The target is an Rrf2 family transcription regulator from Lactobacillaceae.

Target sequence: MQLAKSFEQAACVLVLLATQQPEIPLTADVLHERIGGSASYIRKIIRKLVVAGLVTSTSGNNGGVHLARSPEDISITDVVAAIEGTLQTFPNYGYFDRVFKDVEPVAHEGTKVVNGIFSRADQLWLDFLDQQKLATLIKELLVVTQIPVLDWTNYSDDKMAQLNALLSRMRAHK

Starting binder sequence: SSKELDKLEDEFNDISEKKHEVRFKKRSTKDKETKKKLEKKLKKLIKELKKIYDKLEEEEEKEEKKKKKK

In silico complex, binder last:
């Protein structure tokens, strides 16, 4: 049982958006170029994030993809829900009801108890991840103490060197 | 078709922008009755956005099948 690959790709989208200077919006094409994979699949991830209310997407000449919430207000649980949907680790395929149908209400009451156990476990897992904010994830991934303001749209060697130099300074002390 | 995808993308983006604006207004509004109206509007926009999302998935599947046949 594991998170989908698209969860990691979605997390990357959100990190790129959260660290992109607001004057130069990221487009779906730039996000796809940076992350890789198929263009249609990256657009699907972005749309899931828009439906979930984590990003906004705009049309036009200055259009792009933006965070809809502060990185301090987006949790890992928000991203899991956007990509994976409702977490239900025990779906109940009806075998308890079928196997024990001849023994009083055992299947009915027993199934409620079992569903309750897994529902509580699922909620504990989600509650823990709800405490883990995107802002913290960014700081851990980039090994910084403050969320940097960067420009991911330029792939020139000079720009990449400037990016690495900025991150190194932030990691060293600031 | 490519034209249908572009049309659906524009609709998706337009609803996305409207949803964001309504959510922002809801957060900044203190009046309970206005907040309730905005919540109702927000739910309607989310439902519309999900419908367009489904149409986009269907149209992209059609476009991918056409590309594989070439």
């Amino acid at each position: 049982m594991q998170l989908a690959k698209s969860f990691e790709q979605a997390a990357c989208v959100l990190v790129l958006l959260a660290t992109q200077q607001p004057e130069i919006p990221l487009t779906a094409d730039v996000l796809h170029e940076r992350i890789g994979g198929s263009a249609s699949y990256i657009r699907k991830i972005i749309r899931k994030l828009v439906v979930a209310g984590l990003v906004t997407s705009t049309s036009g000449n200055n259009g792009g993809v933006h965070l809809a919430r502060s990185p301090e207000d987006i949790s890992i649980t928000d991203v899991v829900a956007a990509i994976e949907g409702t977490l239900q680790t025990f779906p109940n395929y009806g075998y308890f009801d079928r196997v024990f149908k001849d023994v009083e209400p055992v299947a009915h009451e027993g199934t409620k108890v079992v569903n309750g156990i897994f529902s509580r476990a699922d909620q504990l897992w989600l509650d823990f991840l709800d405490q883990q904010k995107l802002a913290t994830l960014i700081k851990e991934l980039l090994v910084v103490t403050q969320i940097p303001v960067l420009d991911w749209t330029n792939y020139s060697d000079d720009k990449m060197a400037q990016l690495n130099a900025l991150l190194s300074r932030m990691r060293a002390h600031k | 078709s490519s034209k249908e995808l572009d049309k659906l993308e524009d609709e998706f983006n337009d609803i996305s922008e409207k949803k964001h604006e309504v959510r922002f207004k809801k957060r900044s509004t203190k009046d309970k009755e206005t907040k309730k109206k905005l919540e109702k509007k927000l739910k309607k926009l989310i439902k519309e956005l999900k419908k367009i999302y489904d149409k986009l998935e269907e149209e992209e599947e059609k476009e991918e099948k056409k590309k594989k046949k070439k």

All structures and changes in binding described here are computed predictions, not laboratory measurements.

## Design 1: L56Y

With L56Y in place, predicted binding is far weaker than for the parent sequence, here the starting binder. L56, on the binder's second helix, lies against target R47, whereas the tyrosine variant cannot be placed on the target with confidence. Leucine can cushion the hydrocarbon stem of an arginine, and a rigid aromatic ring may fit that space poorly.

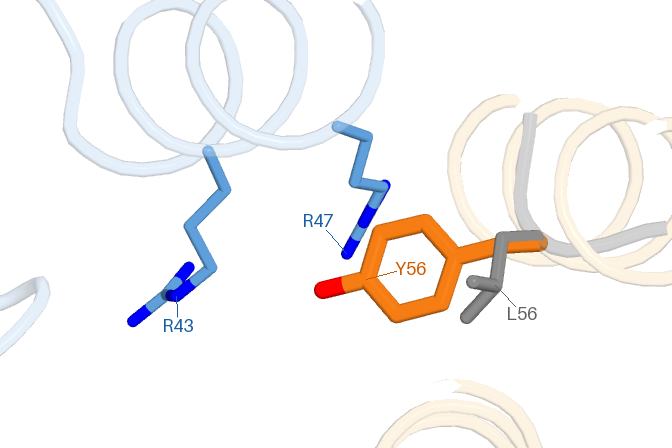
L56Y overlaid on the parent's pose near target R43 and R47, with the old side chain gray, the new one orange and target residues blue. In every panel, a dashed line is a polar contact in that particular model; the description keeps to bonds found in a majority of the models.

## Design 2: L56Q

Once L56Q is made, the binder is expected to grip the target much more loosely than the parent sequence does. Again no reliable binding position emerges. Glutamine is close to leucine in size but ends in a polar amide, suggesting that the contact with target R47 depends on nonpolar character as well as fit. Leucine stays.

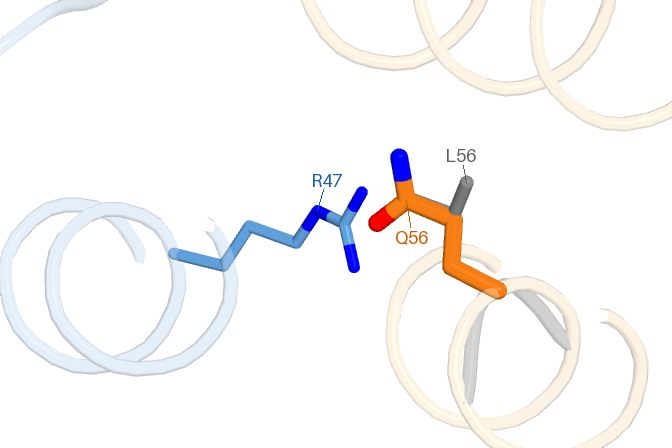
L56Q overlaid on the parent's pose beside target R47.

## Design 3: R27Q+Y53E+E60D

Following R27Q+Y53E+E60D, the target is predicted to be bound far worse than by the parent sequence, and the arrangement of the complex becomes uncertain. Binder R27 has no lasting contact to lose, but Y53 covers target R47, K48 and V51, and E60 forms a salt bridge with R47. Removing the ring and shortening the acid could each be costly.

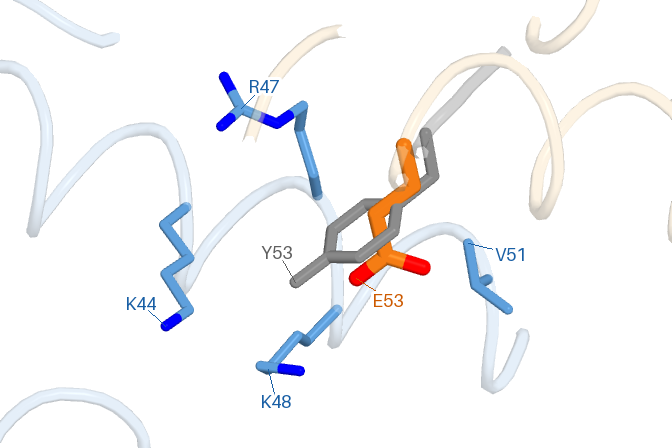
Y53E with target K44, R47, K48 and V51.

## Design 4: N13Q+E17M+H20Y

With N13Q+E17M+H20Y in place, modelled binding is much weaker than for the parent sequence. On the binder's first helix, N13 hydrogen-bonds to target S57 and S59, E17 rests on T58, and H20 meets T56 and A68. The variant finds no dependable fit. Longer or bulkier side chains may sit badly against this largely polar strand, though no single mutation can be blamed.

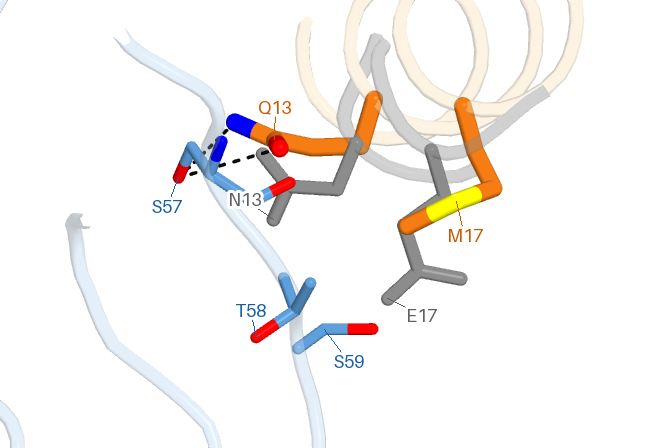
N13Q and E17M with target S57, T58 and S59.

## Design 5: F12Y+S16F+K19E

Once F12Y+S16F+K19E is introduced, the predicted grip is far looser than that of the parent sequence, with no trustworthy pose. Binder F12 lies against target R47, V50 and V51, while S16 and K19 hydrogen-bond to the backbone of target S57 and V50, respectively. The mutations bring a hydroxyl to a nonpolar patch, put a ring in place of a small polar group and remove a hydrogen-bond donor. Any of these might unseat the helix.

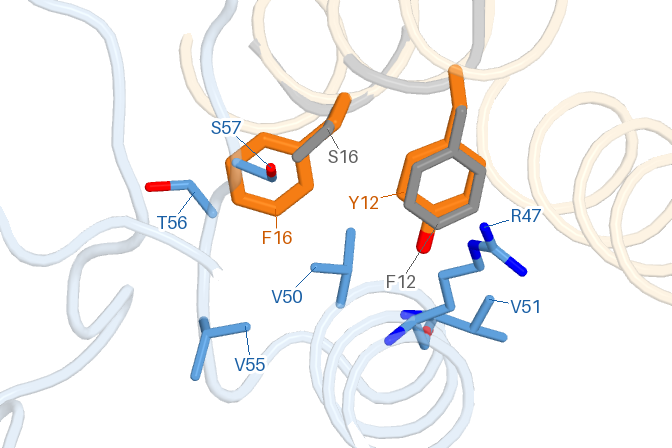
S16F and F12Y overlaid on the parent's pose near target R47, V50, V51, V55, T56 and S57.

## Design 6: N13D+K19Q+R27K

Following N13D+K19Q+R27K, the target is predicted to be bound far better than by the parent sequence. The individual contacts do little to explain this. Binder D13 only grazes target S57, where N13 made hydrogen bonds; Q19 leans on target T56 instead of bonding to the V50 backbone; and K27, like R27, has no steady partner.

Charge may matter more. The binder becomes more negative opposite a site rich in arginine and lysine, and its R23 no longer sits close to the like charge of target R69. The mutations share the credit, and this design becomes the parent sequence.

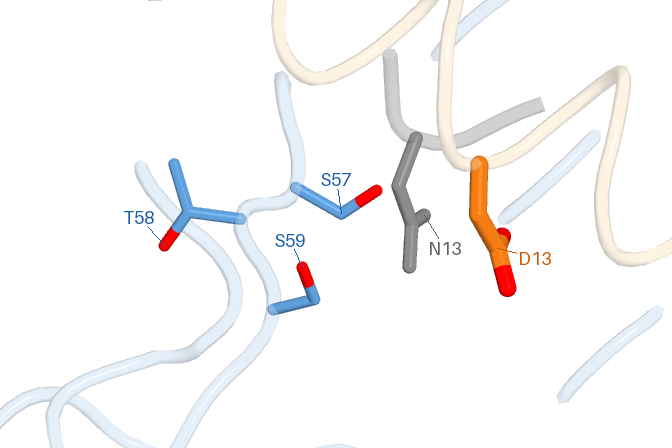
N13D with target S57, T58 and S59.

## Design 7: E9Y+F12V+E17D

With E9Y+F12V+E17D in place, computed binding is much weaker than for the parent sequence. Binder Y9 hydrogen-bonds to target R47 and touches S59, but gives up the salt bridge of E9. The smaller V12 loses the hold of F12 on target R47, V50 and V51, and D17 loses the contacts of E17 with S57, T58 and S59.

Elsewhere, binder D13 and R23 gain hydrogen bonds to the target backbone, while S16 loses its own and H20 and Y53 shed contacts. The interface appears to shift, and the new bonds do not seem to repay the losses.

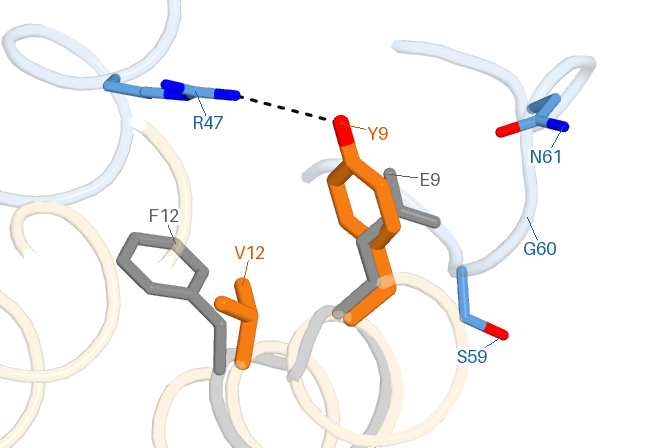
E9Y and F12V with target R47, S59, G60 and N61, the parent overlaid on the new pose.

## Design 8: S16L

Once S16L is made, the binder is expected to hold the target far more loosely than the parent sequence does. In the parent, S16 hydrogen-bonds to target S57, including its backbone; with leucine, no convincing complex forms in the prediction. A small hydroxyl-bearing residue probably lets the helix approach the strand closely, whereas leucine adds bulk and has no side-chain donor.

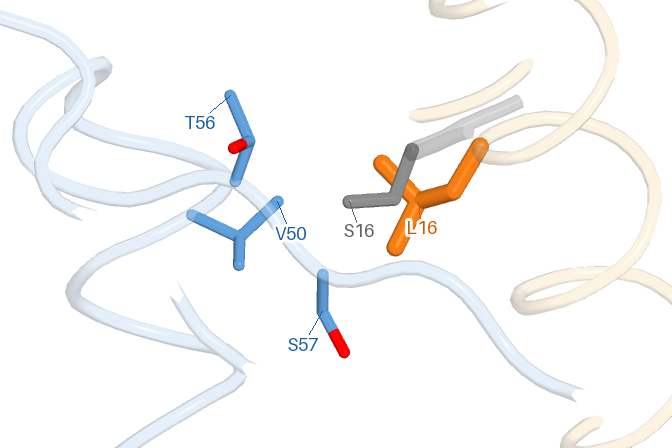
S16L with target V50, T56 and S57.

## Design 9: H20E

Following H20E, the target is predicted to be bound better than by the parent sequence. Binder H20 hydrogen-bonds to target T56 and touches T58 and H66. E20 keeps the T56 bond, adds one to H66 and lies against A68. A carboxylate can accept hydrogen bonds from both neighbours, which plausibly explains the gain.

Binder D13 also meets target S59, and Q19 bonds to the G53 backbone, although binder R23 is again near target R69. H20E is carried forward.

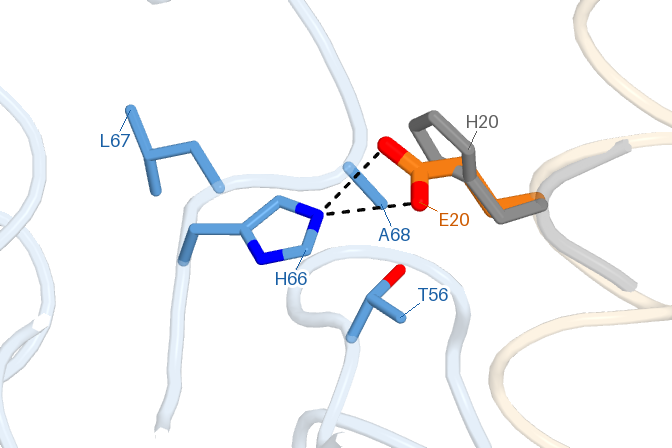
H20E with target T56, H66, L67 and A68, the parent overlaid on the new pose.

## Design 10: F12I+S16D+L56F

With F12I+S16D+L56F in place, predicted binding falls far below that of the parent sequence, and the binder's position is unresolved. The mutations disturb the ring against target R47, V50 and V51, the serine bonded to the S57 backbone, and the leucine beside R47. Their effects cannot be separated, but the result agrees with the earlier single substitutions at binder positions 16 and 56.

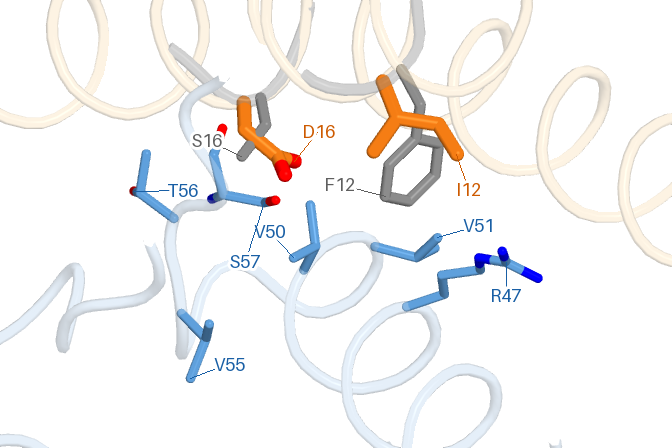
S16D and F12I overlaid on the parent's pose near target R47, V50, V51, V55, T56 and S57.

## Design 11: F24K

Once F24K is made, the modelled grip is much looser than that of the parent sequence. Neither residue at binder position 24 touches the target steadily, so direct contacts give no explanation. Nearby, however, binder Q19 and E20 lose their hydrogen bonds to target G53 and H66, and K27 loses the salt bridge it makes with target D73 in the parent. The ring may help position this stretch of helix, or the added positive charge may be unwelcome.

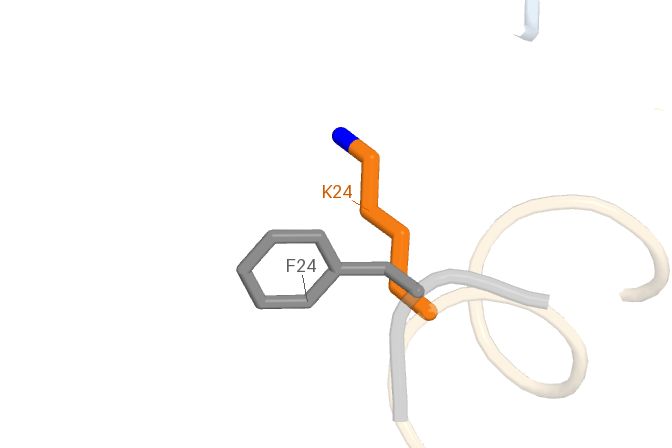
F24K, with no target residue near enough to be drawn.

## Design 12: F12M+K27H+I46M

Following F12M+K27H+I46M, the target is expected to be bound much worse than by the parent sequence, with no well-defined complex. Flexible methionine replaces the ring against target R47, V50 and V51, and the shorter, mostly neutral histidine is a poor substitute for lysine opposite target D73. Binder I46 only brushes target V51, so the other mutations are likelier, though unproven, causes.

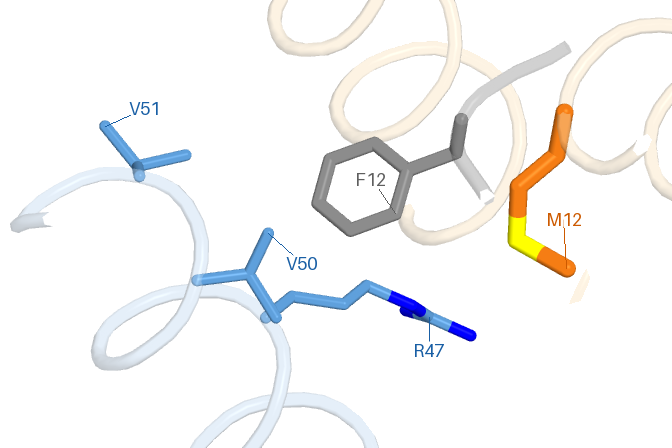
F12M with target R47, V50 and V51.

## Design 13: K27F+L56V+E60R

With K27F+L56V+E60R in place, predicted binding is far weaker than for the parent sequence, and the docking is unreliable. Phenylalanine cannot form the salt bridge with target D73, and valine has less reach toward target R47. Binder E60 pairs with target R43 and R47 in the parent, so an arginine there would be expected to turn attraction into repulsion.

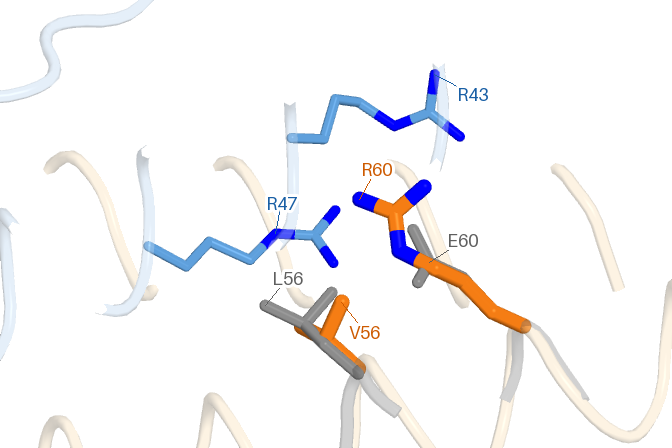
E60R and L56V overlaid on the parent's pose near target R43 and R47.

## Design 14: L56Q

Once L56Q is made in the current parent sequence, the predicted grip again loosens greatly. This time a pose is obtained, in which Q56 scarcely reaches target R47. Binder Q19, E20 and R23 pick up contacts with target T56, T58 and A68, but D13 loses its hold on S57 and T58. Leucine on the second helix may therefore help seat the first helix as well.

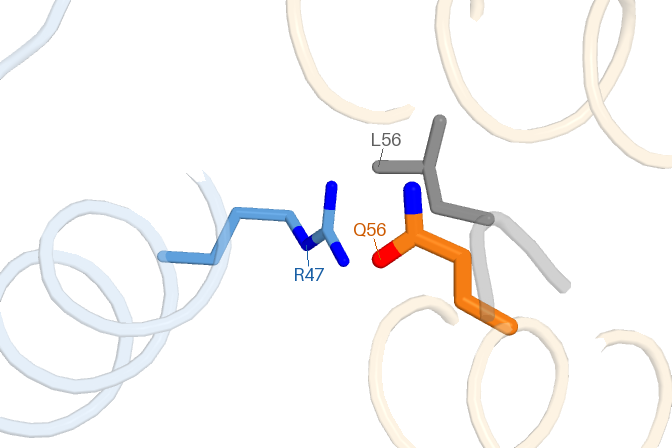
L56Q beside target R47.

## Design 15: R23Y+I46K+K70Q

Following R23Y+I46K+K70Q, the target is predicted to be bound better than by the parent sequence. Binder Y23 rests against target R69, replacing a like-charge encounter with a ring suited to lying along arginine. K46 contacts target V51 more fully than I46 did, presumably through its hydrocarbon stem, while binder position 70 has no steady contact before or after.

Binder F24 now reaches target A68 and Y53 meets V51, though Q19 loses its bond to target G53 and K50 slips from V51. R23Y is an appealing explanation but is not tested alone. All three mutations enter the parent sequence.

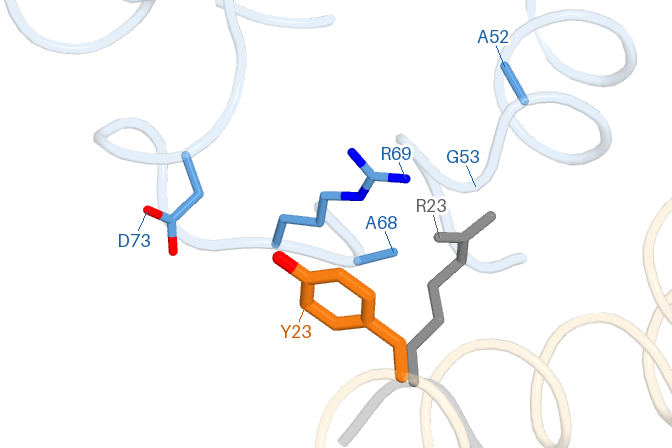
R23Y with target A52, G53, A68, R69 and D73.

## Design 16: L49F

With L49F in place, computed binding is far weaker than for the parent sequence. Binder L49 nestles against target V50 and V51, while the phenylalanine variant has no credible bound position. Both side chains are hydrophobic, so shape appears to matter here: the broader ring may not fit where leucine does.

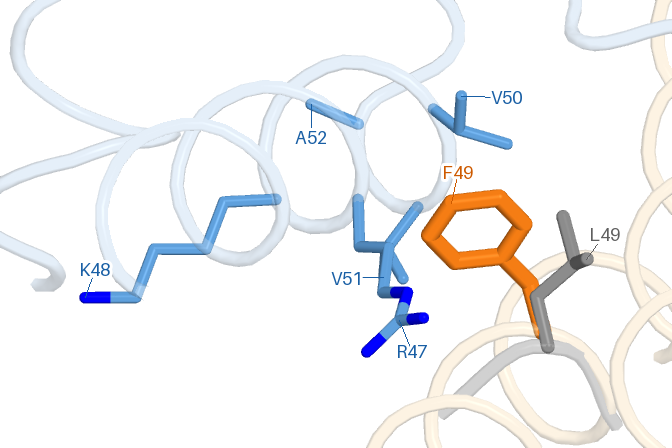
L49F overlaid on the parent's pose near target R47, K48, V50, V51 and A52.

## Design 17: T34L+K50Q+E61V

Once T34L+K50Q+E61V is introduced, the binder is expected to grip the target about as tightly as the parent sequence does. Binder positions 34 and 61 have no persistent target contact, and Q50, like K50, only skims target V51. Binder Q19 switches its backbone partner from target V50 to G53, and Y53 loses touch with V51. The mutated positions seem peripheral, and the parent is retained.

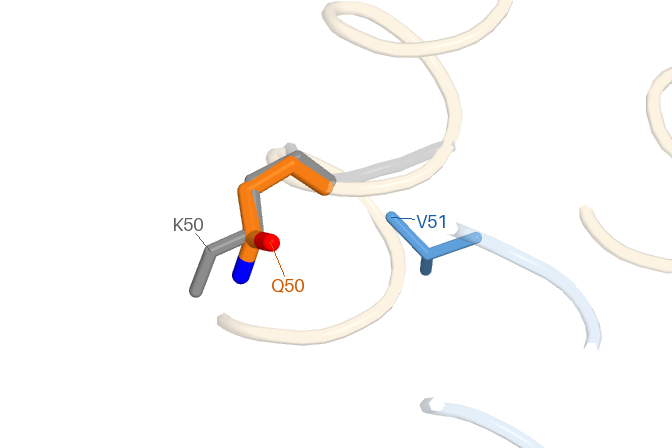
K50Q beside target V51.

## Design 18: E17M+E20D+L49Q

Following E17M+E20D+L49Q, the target is predicted to be bound far worse than by the parent sequence, and the pose is left in doubt. Methionine replaces the glutamate against target T58, aspartate may be too short to bond with target T56 and H66, and glutamine brings a polar group to target V50 and V51. Any or all could account for the loss.

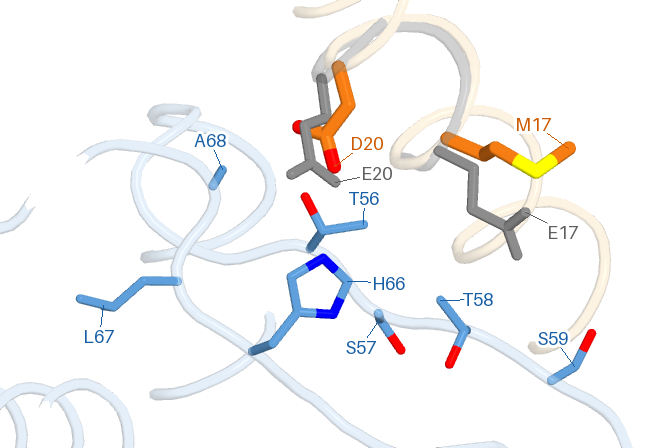
E20D and E17M overlaid on the parent's pose near target T56, S57, T58, S59, H66, L67 and A68.

## What the target asks of a binder

The best binder overall is design 15, which carries N13D+K19Q+H20E+R23Y+R27K+I46K+K70Q. It has a confidently modelled interface and is predicted to bind far better than the starting sequence.

Final binder sequence: SSKELDKLEDEFDDISEKQEEVYFKKKSTKDKETKKKLEKKLKKLKKELKKIYDKLEEEEEKEEKKKKKQ

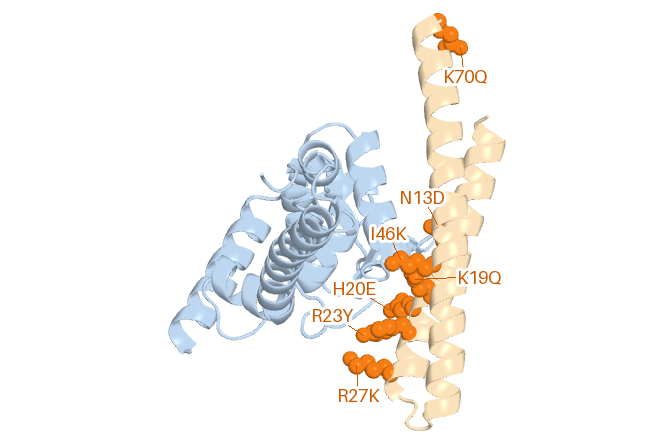
The final complex, with the target pale blue, the binder pale orange and side chains that differ from the start as orange spheres.

Against the target helix bearing R47, V50 and V51, the predictions favor well-fitted hydrophobic and aromatic side chains: binder F12, L49, Y53 and L56. Single mutations support leucine at 49 and 56, whereas F12 and Y53 are changed only in combinations. Glutamates border this patch, with binder E9 pairing with target R47, E60 with R43 and R47, and E57 lying against K44.

Along target T56 to S59 and neighbouring H66, the predictions favor polar residues of the right length. These include a small serine at binder position 16 for the target S57 backbone and a glutamate at 20 for T56 and H66, the only gain traced to a single mutation. Binder D13 and E17 also line this stretch, and Q19 bonds to the target V50 backbone. Farther along, the favored binder sets Y23 against target R69, F24 against A68 and K27 opposite D73.

The predictions argue against tyrosine or glutamine at binder position 56, added bulk at 16 or 49, and lysine at 24. Less directly, they discourage replacing F12 or placing positive charge opposite the target's arginines. Binder positions 34, 50 and 61 appear to leave room for variation.